Biochemist: The target is a DUF1878 family protein from Bacillaceae: MSKLEEERLATLEYYIDLLVKQMDGTRFPWDYLIIRGKLSRRDVQSIYDTCEELSKEMEKQKAEGFVTFSPLLLQFRHALPPGLPWEETINALHSQGLYISLMDEFHKLIKKK

The starting antibody Fv, numbered sequentially along each chain, is: VH: QVQLQESGPGLVKPSETLSLTCTVSGFSISRYDWHWVRQAPGKGLEWLGVIKSWGYILYNTPFTSRLTISVDTSKNQFSLKLSSVTAADTAVYYCARFRPISGLHWGQGTLVTVSS VL: EIVLTQSPDFQSVTPKEKVTITCRASQSEDTIFHWYQQKPDQSPKLLIKHVSTLQSGIPSRFSGSGSGTDFTLTINSLEAEDAATYYCQQTHFGRLTFGQGTKLEIK

Backbone model:
Amino acid sequence: MSKLEEERLATLEYYIDLLVKQMDGTRFPWDYLIIRGKLSRRDVQSIYDTCEELSKEMEKQKAEGFVTFSPLLLQFRHALPPGLPWEETINALHSQGLYISLMDEFHKLIKKK
Amino acid sequence: QVQLQESGPGLVKPSETLSLTCTVSGFSISRYDWHWVRQAPGKGLEWLGVIKSWGYILYNTPFTSRLTISVDTSKNQFSLKLSSVTAADTAVYYCARFRPISGLHWGQGTLVTVSS
Amino acid sequence: EIVLTQSPDFQSVTPKEKVTITCRASQSEDTIFHWYQQKPDQSPKLLIKHVSTLQSGIPSRFSGSGSGTDFTLTINSLEAEDAATYYCQQTHFGRLTFGQGTKLEIK
Repeated sequence: MSKLEEERLATLEYYIDLLVKQMDGTRFPWDYLIIRGKLSRRDVQSIYDTCEELSKEMEKQKAEGFVTFSPLLLQFRHALPPGLPWEETINALHSQGLYISLMDEFHKLIKKK
Repeated sequence: QVQLQESGPGLVKPSETLSLTCTVSGFSISRYDWHWVRQAPGKGLEWLGVIKSWGYILYNTPFTSRLTISVDTSKNQFSLKLSSVTAADTAVYYCARFRPISGLHWGQGTLVTVSS
Repeated sequence: EIVLTQSPDFQSVTPKEKVTITCRASQSEDTIFHWYQQKPDQSPKLLIKHVSTLQSGIPSRFSGSGSGTDFTLTINSLEAEDAATYYCQQTHFGRLTFGQGTKLEIK
């Protein structure tokens, strides 16, 4: 990567930092968390893949008569990057209408504590 | 379907560097956690380290000074280098993929012998 | 550091008998726990995931249980093909720990 390209990227990152200061993080909390955590599209897709797998497993377990899903929450927590707070991530996904059934079950587990 | 294949020299001289490559087919290597585990003849499983899906690497404590794990995304491969080997490093070396729902999916393993 | 201690180290077992293998963890907070089976000259194979969930294709004579720091693998009616070494395994945010293994042989 050339020095000019590096300077252009640094300038764009500076502009993004300035724009993020003006964002209302409460309207799109998952998008905000992606930006603040500097997650790539690939990181985000990995999180979605995990949520999809856990959602399918949860529905299978519900059909088998299970009513609590603590192992799925632990698997979700293990799948996240360490800089991404897991309770905030659950809240953010839920608020943006992503994986609502899974996030609802995770919220029940958090409240029991 | 994910396939993992270890490759590299089967014989390494003491004090040299053991170098292995795990070739992955079926998925992009950048999407999952990828582990190295070894097993000395007649002994148990010993975890060496992991490269996590977002690039962070963890090493088992005894190996932090000798072990390097790296990835080549263009070849869909990840690699292990273990420096300053002794006869105690003779083992079958496994690569493995970790998934949240199913744990480890193991390669076939490759025997590396450290001998003069 | 997590340590997994299995018991027994070795057991010679008559076919059709019940076998119990235990695994005690030095700590289990926020950990994920699995059992693997390894036959001679083969890679380990996932047997039971998440303490008690049977992996697809594993016979129903295998079961797992446990809570806290104590975990058990049970084979209710041992078959000759079950002669293998069994490992418990914990994951803590990317770090793996294995038990020392339990070798089962058929009398």

Structural biologist: All the structures and binding outcomes here are computational predictions, and none comes from an assay.

Biochemist: In the first round, would heavy Trp54Lys together with heavy Ile101Leu make the binder better?

Structural biologist: Probably not; the pair is predicted to bind worse than the starting design, which remains our reference. Heavy Trp54, in CDR-H2, rests against target Asp43, Pro81 and Pro82, while heavy Ile101, in CDR-H3, meets target Glu57. Prolines make good partners for a broad aromatic ring, which lysine lacks. But the variant has no reliable pose, and neither replacement can be blamed alone.

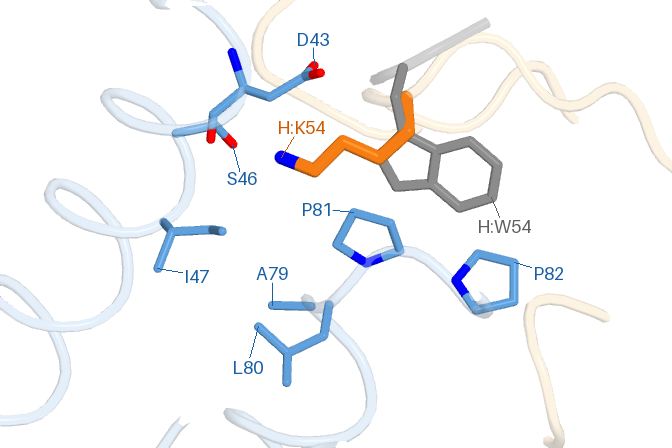
Heavy Trp54Lys is laid onto the reference pose, with the old side chain gray, the new one orange, and target residues including Asp43, Pro81 and Pro82 blue. Dashes in these pictures mark polar contacts in a single prediction; the text follows the consensus of the predictions, so the two can differ.

Biochemist: Give me a verdict on light Phe93Gln: tighter, looser or the same?

Structural biologist: Far looser, by prediction. Light Phe93, in CDR-L3, lies against target Arg77 and His78, and its backbone hydrogen-bonds to that histidine. Glutamine could in principle keep the backbone bond, so I suspect the missing ring, although the new contacts are uncertain.

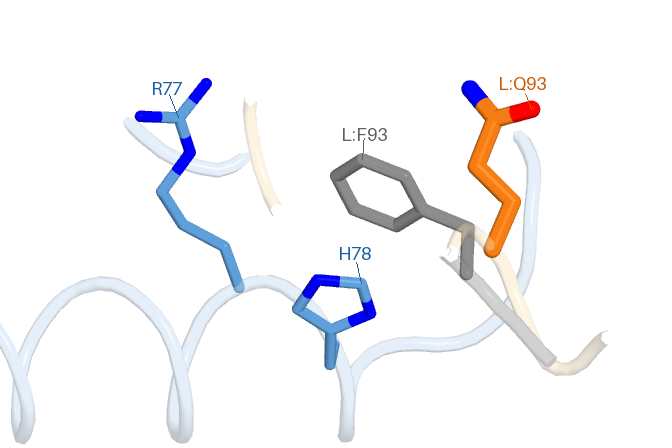
Light Phe93Gln is shown beside target Arg77 and His78.

Biochemist: Does heavy Ile101Arg weaken the interaction?

Structural biologist: Yes, the modelled interaction weakens. A positive charge might seem attractive near target Glu53 and Glu57, but heavy Arg99 already pairs with the first of those. Another long, charged side chain may be hard to fit where isoleucine sits, though there is no dependable pose to confirm that.

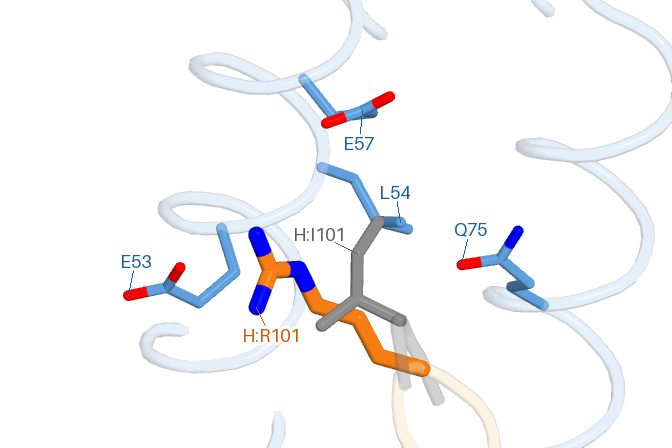
Heavy Ile101Arg appears with target Glu53, Leu54, Glu57 and Gln75.

Biochemist: Imagine a binder that differs from the reference only by light Phe93His. How would its affinity compare?

Structural biologist: Its predicted affinity is much lower. Histidine keeps a ring, but a smaller and more polar one, and the complex is no longer well defined. I infer that aromatic character alone is not enough against target Arg77 and His78.

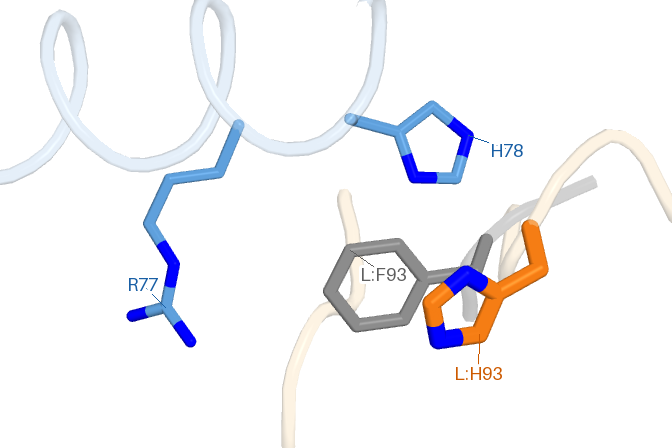
Target Arg77 and His78 are drawn next to light Phe93His.

Biochemist: Does the heavy Arg31Pro variant hold on to the target more tightly?

Structural biologist: Seemingly not; its computed grip loosens. Heavy Arg31, in CDR-H1, forms a salt bridge with target Asp49. Proline cannot supply that charge, and it also restricts the backbone. With the variant's placement uncertain, I can't separate those effects.

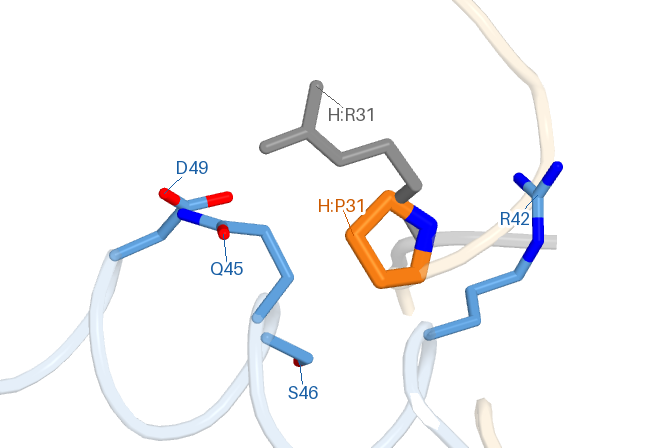
Heavy Arg31Pro is overlaid on the reference pose near target Arg42, Gln45, Ser46 and Asp49.

Biochemist: Would light His92Asp improve the binder?

Structural biologist: Probably not; it looks far worse in the predictions. Light His92, in CDR-L3, only grazes target His78, and the variant gives no trustworthy pose, so contacts don't explain a loss this large. The new negative charge might disturb the loop that presents light Phe93.

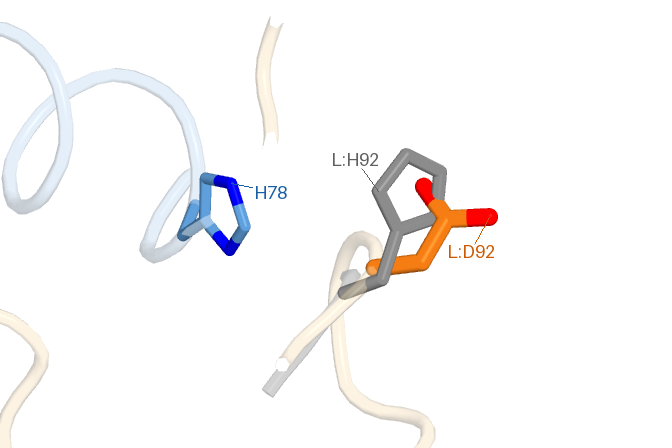
Light His92Asp is shown with target His78.

Biochemist: What is the verdict on light Ile32His: tighter, looser or unchanged?

Structural biologist: Much looser is the prediction. Light Ile32, in CDR-L1, nestles against target Leu74, Gln75 and His78. A branched hydrocarbon suits the leucine and the nonpolar parts of its neighbours. A flat, polar ring presumably fits less well, though where it would sit is unresolved.

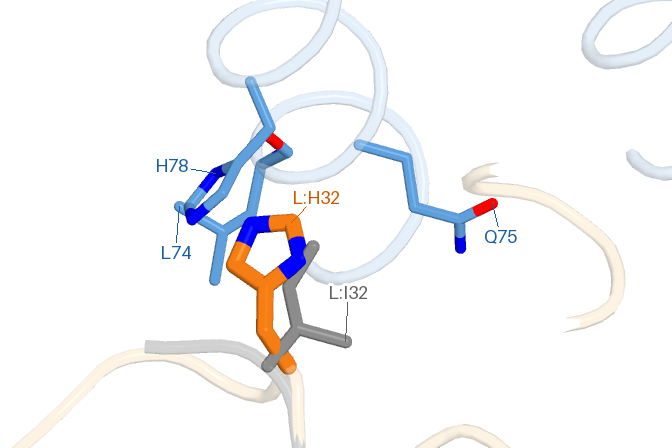
Light Ile32His is placed on the reference pose beside target Leu74, Gln75 and His78.

Biochemist: Is the interaction weakened by light Phe93Arg?

Structural biologist: Yes, it is expected to weaken greatly. The replacement removes the ring lying on target Arg77 and His78 and brings a positive charge toward that arginine. Lost packing and repulsion are both plausible, but no convincing bound arrangement emerges.

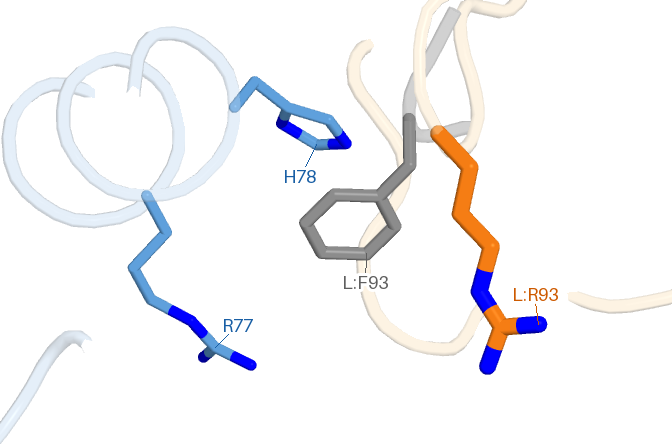
Light Phe93Arg appears alongside target Arg77 and His78.

Biochemist: Suppose the reference takes both heavy Ser30Phe and light Ile32Tyr. How does affinity compare?

Structural biologist: The computed affinity is far lower. Heavy Ser30, in CDR-H1, just brushes target Arg42, whereas light Ile32 sits against target Leu74, Gln75 and His78. Both replacements add bulk, and the new geometry is uncertain. Trouble at light position 32 would agree with the histidine result there, but this round doesn't isolate it.

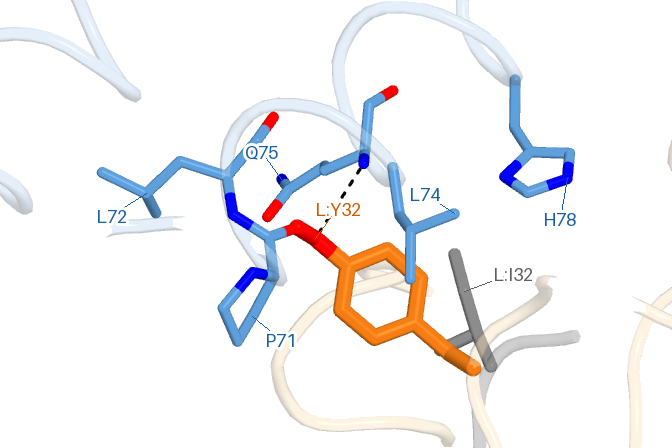
Light Ile32Tyr is drawn with target Pro71, Leu72, Leu74, Gln75 and His78.

Biochemist: Does light Phe93Leu give a firmer hold?

Structural biologist: Apparently not; the modelled hold is far looser. Leucine is hydrophobic, but it offers no flat face to target Arg77 and His78, and the variant cannot be placed with confidence. Hydrophobicity alone seems insufficient here.

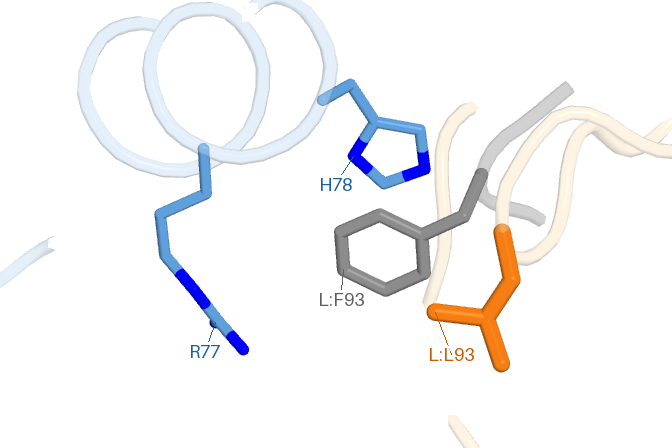
Light Phe93Leu is superimposed on the reference pose by target Arg77 and His78.

Biochemist: Would light Phe93Tyr make a better binder?

Structural biologist: Probably not; predicted binding is worse, though the drop is smaller than with the other replacements here. Tyrosine retains the six-membered ring that meets target Arg77 and His78, which may soften the loss. Its hydroxyl may be awkward to accommodate, but the pose is too uncertain to say. The starting design is still the reference.

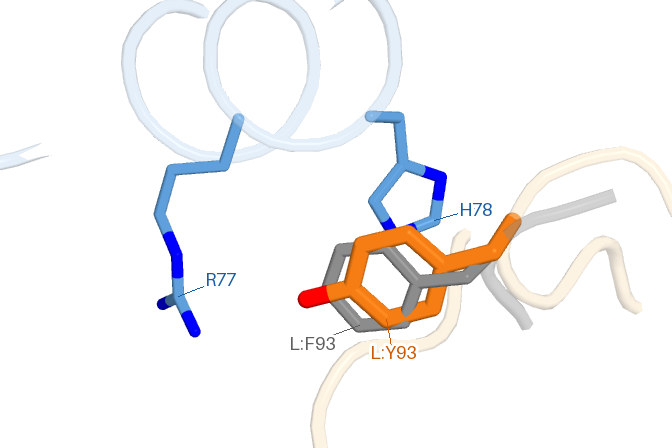
Light Phe93Tyr is shown near target Arg77 and His78.

Biochemist: Your verdict on heavy Tyr56Arg with heavy Ile101Ser: tighter, looser or the same?

Structural biologist: Tighter, as modelled, and both carry forward into the new reference. Heavy Tyr56, in CDR-H2, has no consistent target contact, and arginine there only skims target Pro82. Heavy Ser101 keeps the contact with target Glu57 and adds a hydrogen bond to target Glu53, which isoleucine's side chain cannot make.

Elsewhere, heavy Tyr32 settles against target Glu53, heavy Pro100 meets target Thr50, and light Lys49 gains a salt bridge with target Glu57. A small hydroxyl-bearing residue may let the loop seat better on this acidic helix, but the credit belongs to the pair.

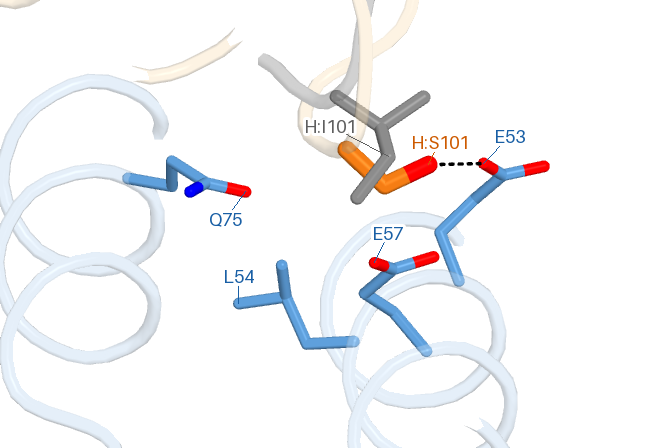
Heavy Ile101Ser is drawn among target Glu53, Leu54, Glu57 and Gln75.

Biochemist: Does combining heavy Ser101Gly with light Thr91Arg weaken the interaction?

Structural biologist: Yes, the predicted weakening is large, so neither is kept. Glycine removes the serine side chain that engages target Glu53 and Glu57, and makes the loop more flexible. Light Thr91, in CDR-L3, has only a glancing contact with target His78, and arginine might crowd that area. Without a credible pose, either or both could be responsible.

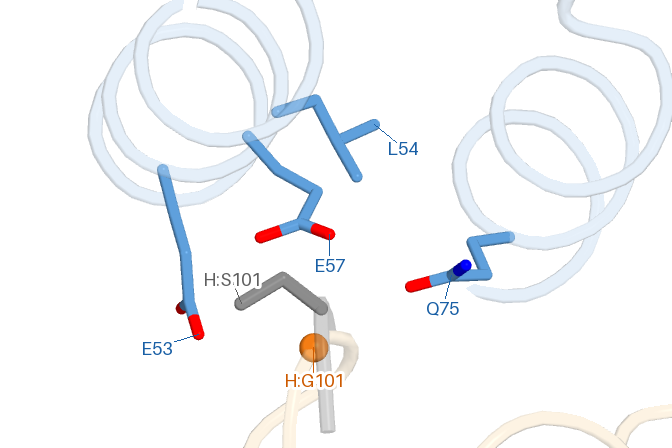
Heavy Ser101Gly appears beside target Glu53, Leu54, Glu57 and Gln75.

Biochemist: Picture the reference with heavy Lys52Arg as its only change. How would affinity compare?

Structural biologist: Predicted affinity is higher, and this becomes the reference. Heavy Lys52, in CDR-H2, makes only faint contact with target Arg42 and His78. Arginine keeps the charge and hydrogen-bonds to the backbone of target His78, probably helped by its longer reach and spread of donor groups. That seems to outweigh heavy Tyr32 losing its hydrogen bond and packing with target Glu53.

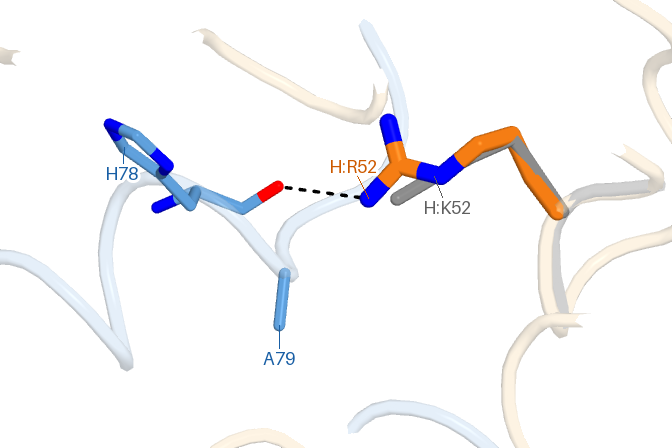
Heavy Lys52Arg is shown with target His78 and Ala79.

Biochemist: Does the light Thr31Ile variant grip the target more tightly?

Structural biologist: Seemingly yes; the computed grip tightens, and the replacement is kept. Light Thr31, in CDR-L1, brushes target Leu74 and His78, while isoleucine brushes only the leucine, so local contacts don't explain the gain. Farther away, heavy Tyr32 and the backbone of heavy Ser101 gain hydrogen bonds to target Glu53, and light Lys49 loses its salt bridge with target Glu57. The antibody may sit a little differently.

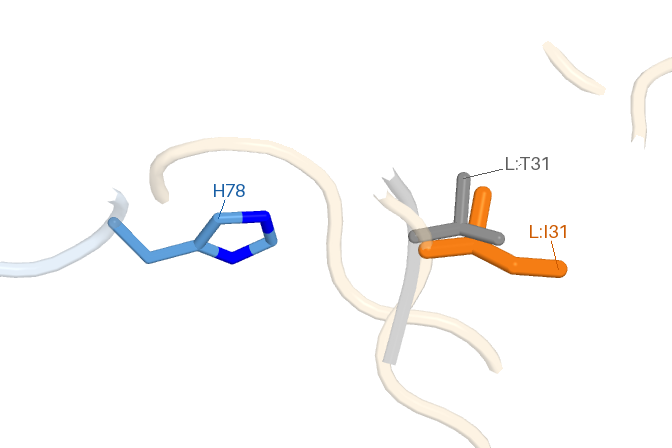
Light Thr31Ile appears next to target His78.

Biochemist: Which design is best overall?

Structural biologist: The one carrying heavy Lys52Arg, Tyr56Arg and Ile101Ser with light Thr31Ile. It is predicted to bind far better than the start, and its interface is modelled with confidence. Its sequence is: VH: QVQLQESGPGLVKPSETLSLTCTVSGFSISRYDWHWVRQAPGKGLEWLGVIRSWGRILYNTPFTSRLTISVDTSKNQFSLKLSSVTAADTAVYYCARFRPSSGLHWGQGTLVTVSS VL: EIVLTQSPDFQSVTPKEKVTITCRASQSEDIIFHWYQQKPDQSPKLLIKHVSTLQSGIPSRFSGSGSGTDFTLTINSLEAEDAATYYCQQTHFGRLTFGQGTKLEIK

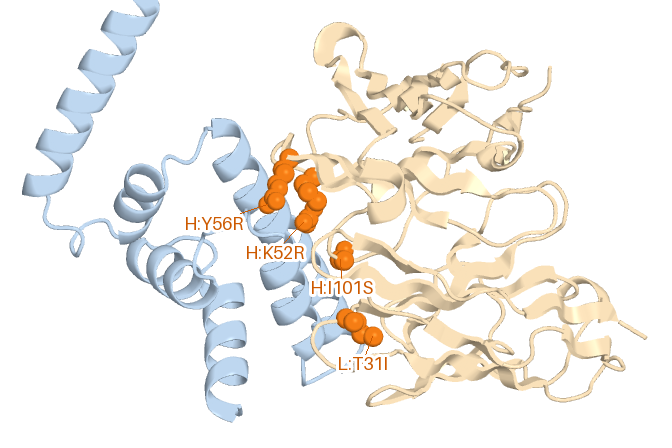
The whole final complex has the target in pale blue and the binder in pale orange, with orange spheres marking side chains that differ from the start.

Biochemist: So what does this target want from a binder?

Structural biologist: The predictions favor a close fit around target His78: phenylalanine at light 93, the branched hydrocarbon of isoleucine at light 32, and arginine at heavy 52 to reach the target backbone. Alongside them, light Asp30 pairs with target Arg77 and light His50 hydrogen-bonds to target Gln75, though neither is varied here. Isoleucine is preferred to threonine at light 31, for unclear reasons.

Along the target's acidic helix, they favor the positive charge of heavy Arg31 opposite target Asp49, and hydrogen-bond donors, heavy Tyr32 and Ser101, at target Glu53. The broad ring of heavy Trp54 covers target Asp43 and the stretch from Ala79 to Pro82. The outcomes supporting heavy Ser101 and Trp54 come only from paired replacements, so they are less certain.

They disfavor every alternative tried at light 93, even tyrosine, as well as histidine at light 32, aspartate at light 92, proline at heavy 31 and arginine at heavy 101. Even beside the target's glutamates, added positive charge is no guarantee of better predicted binding.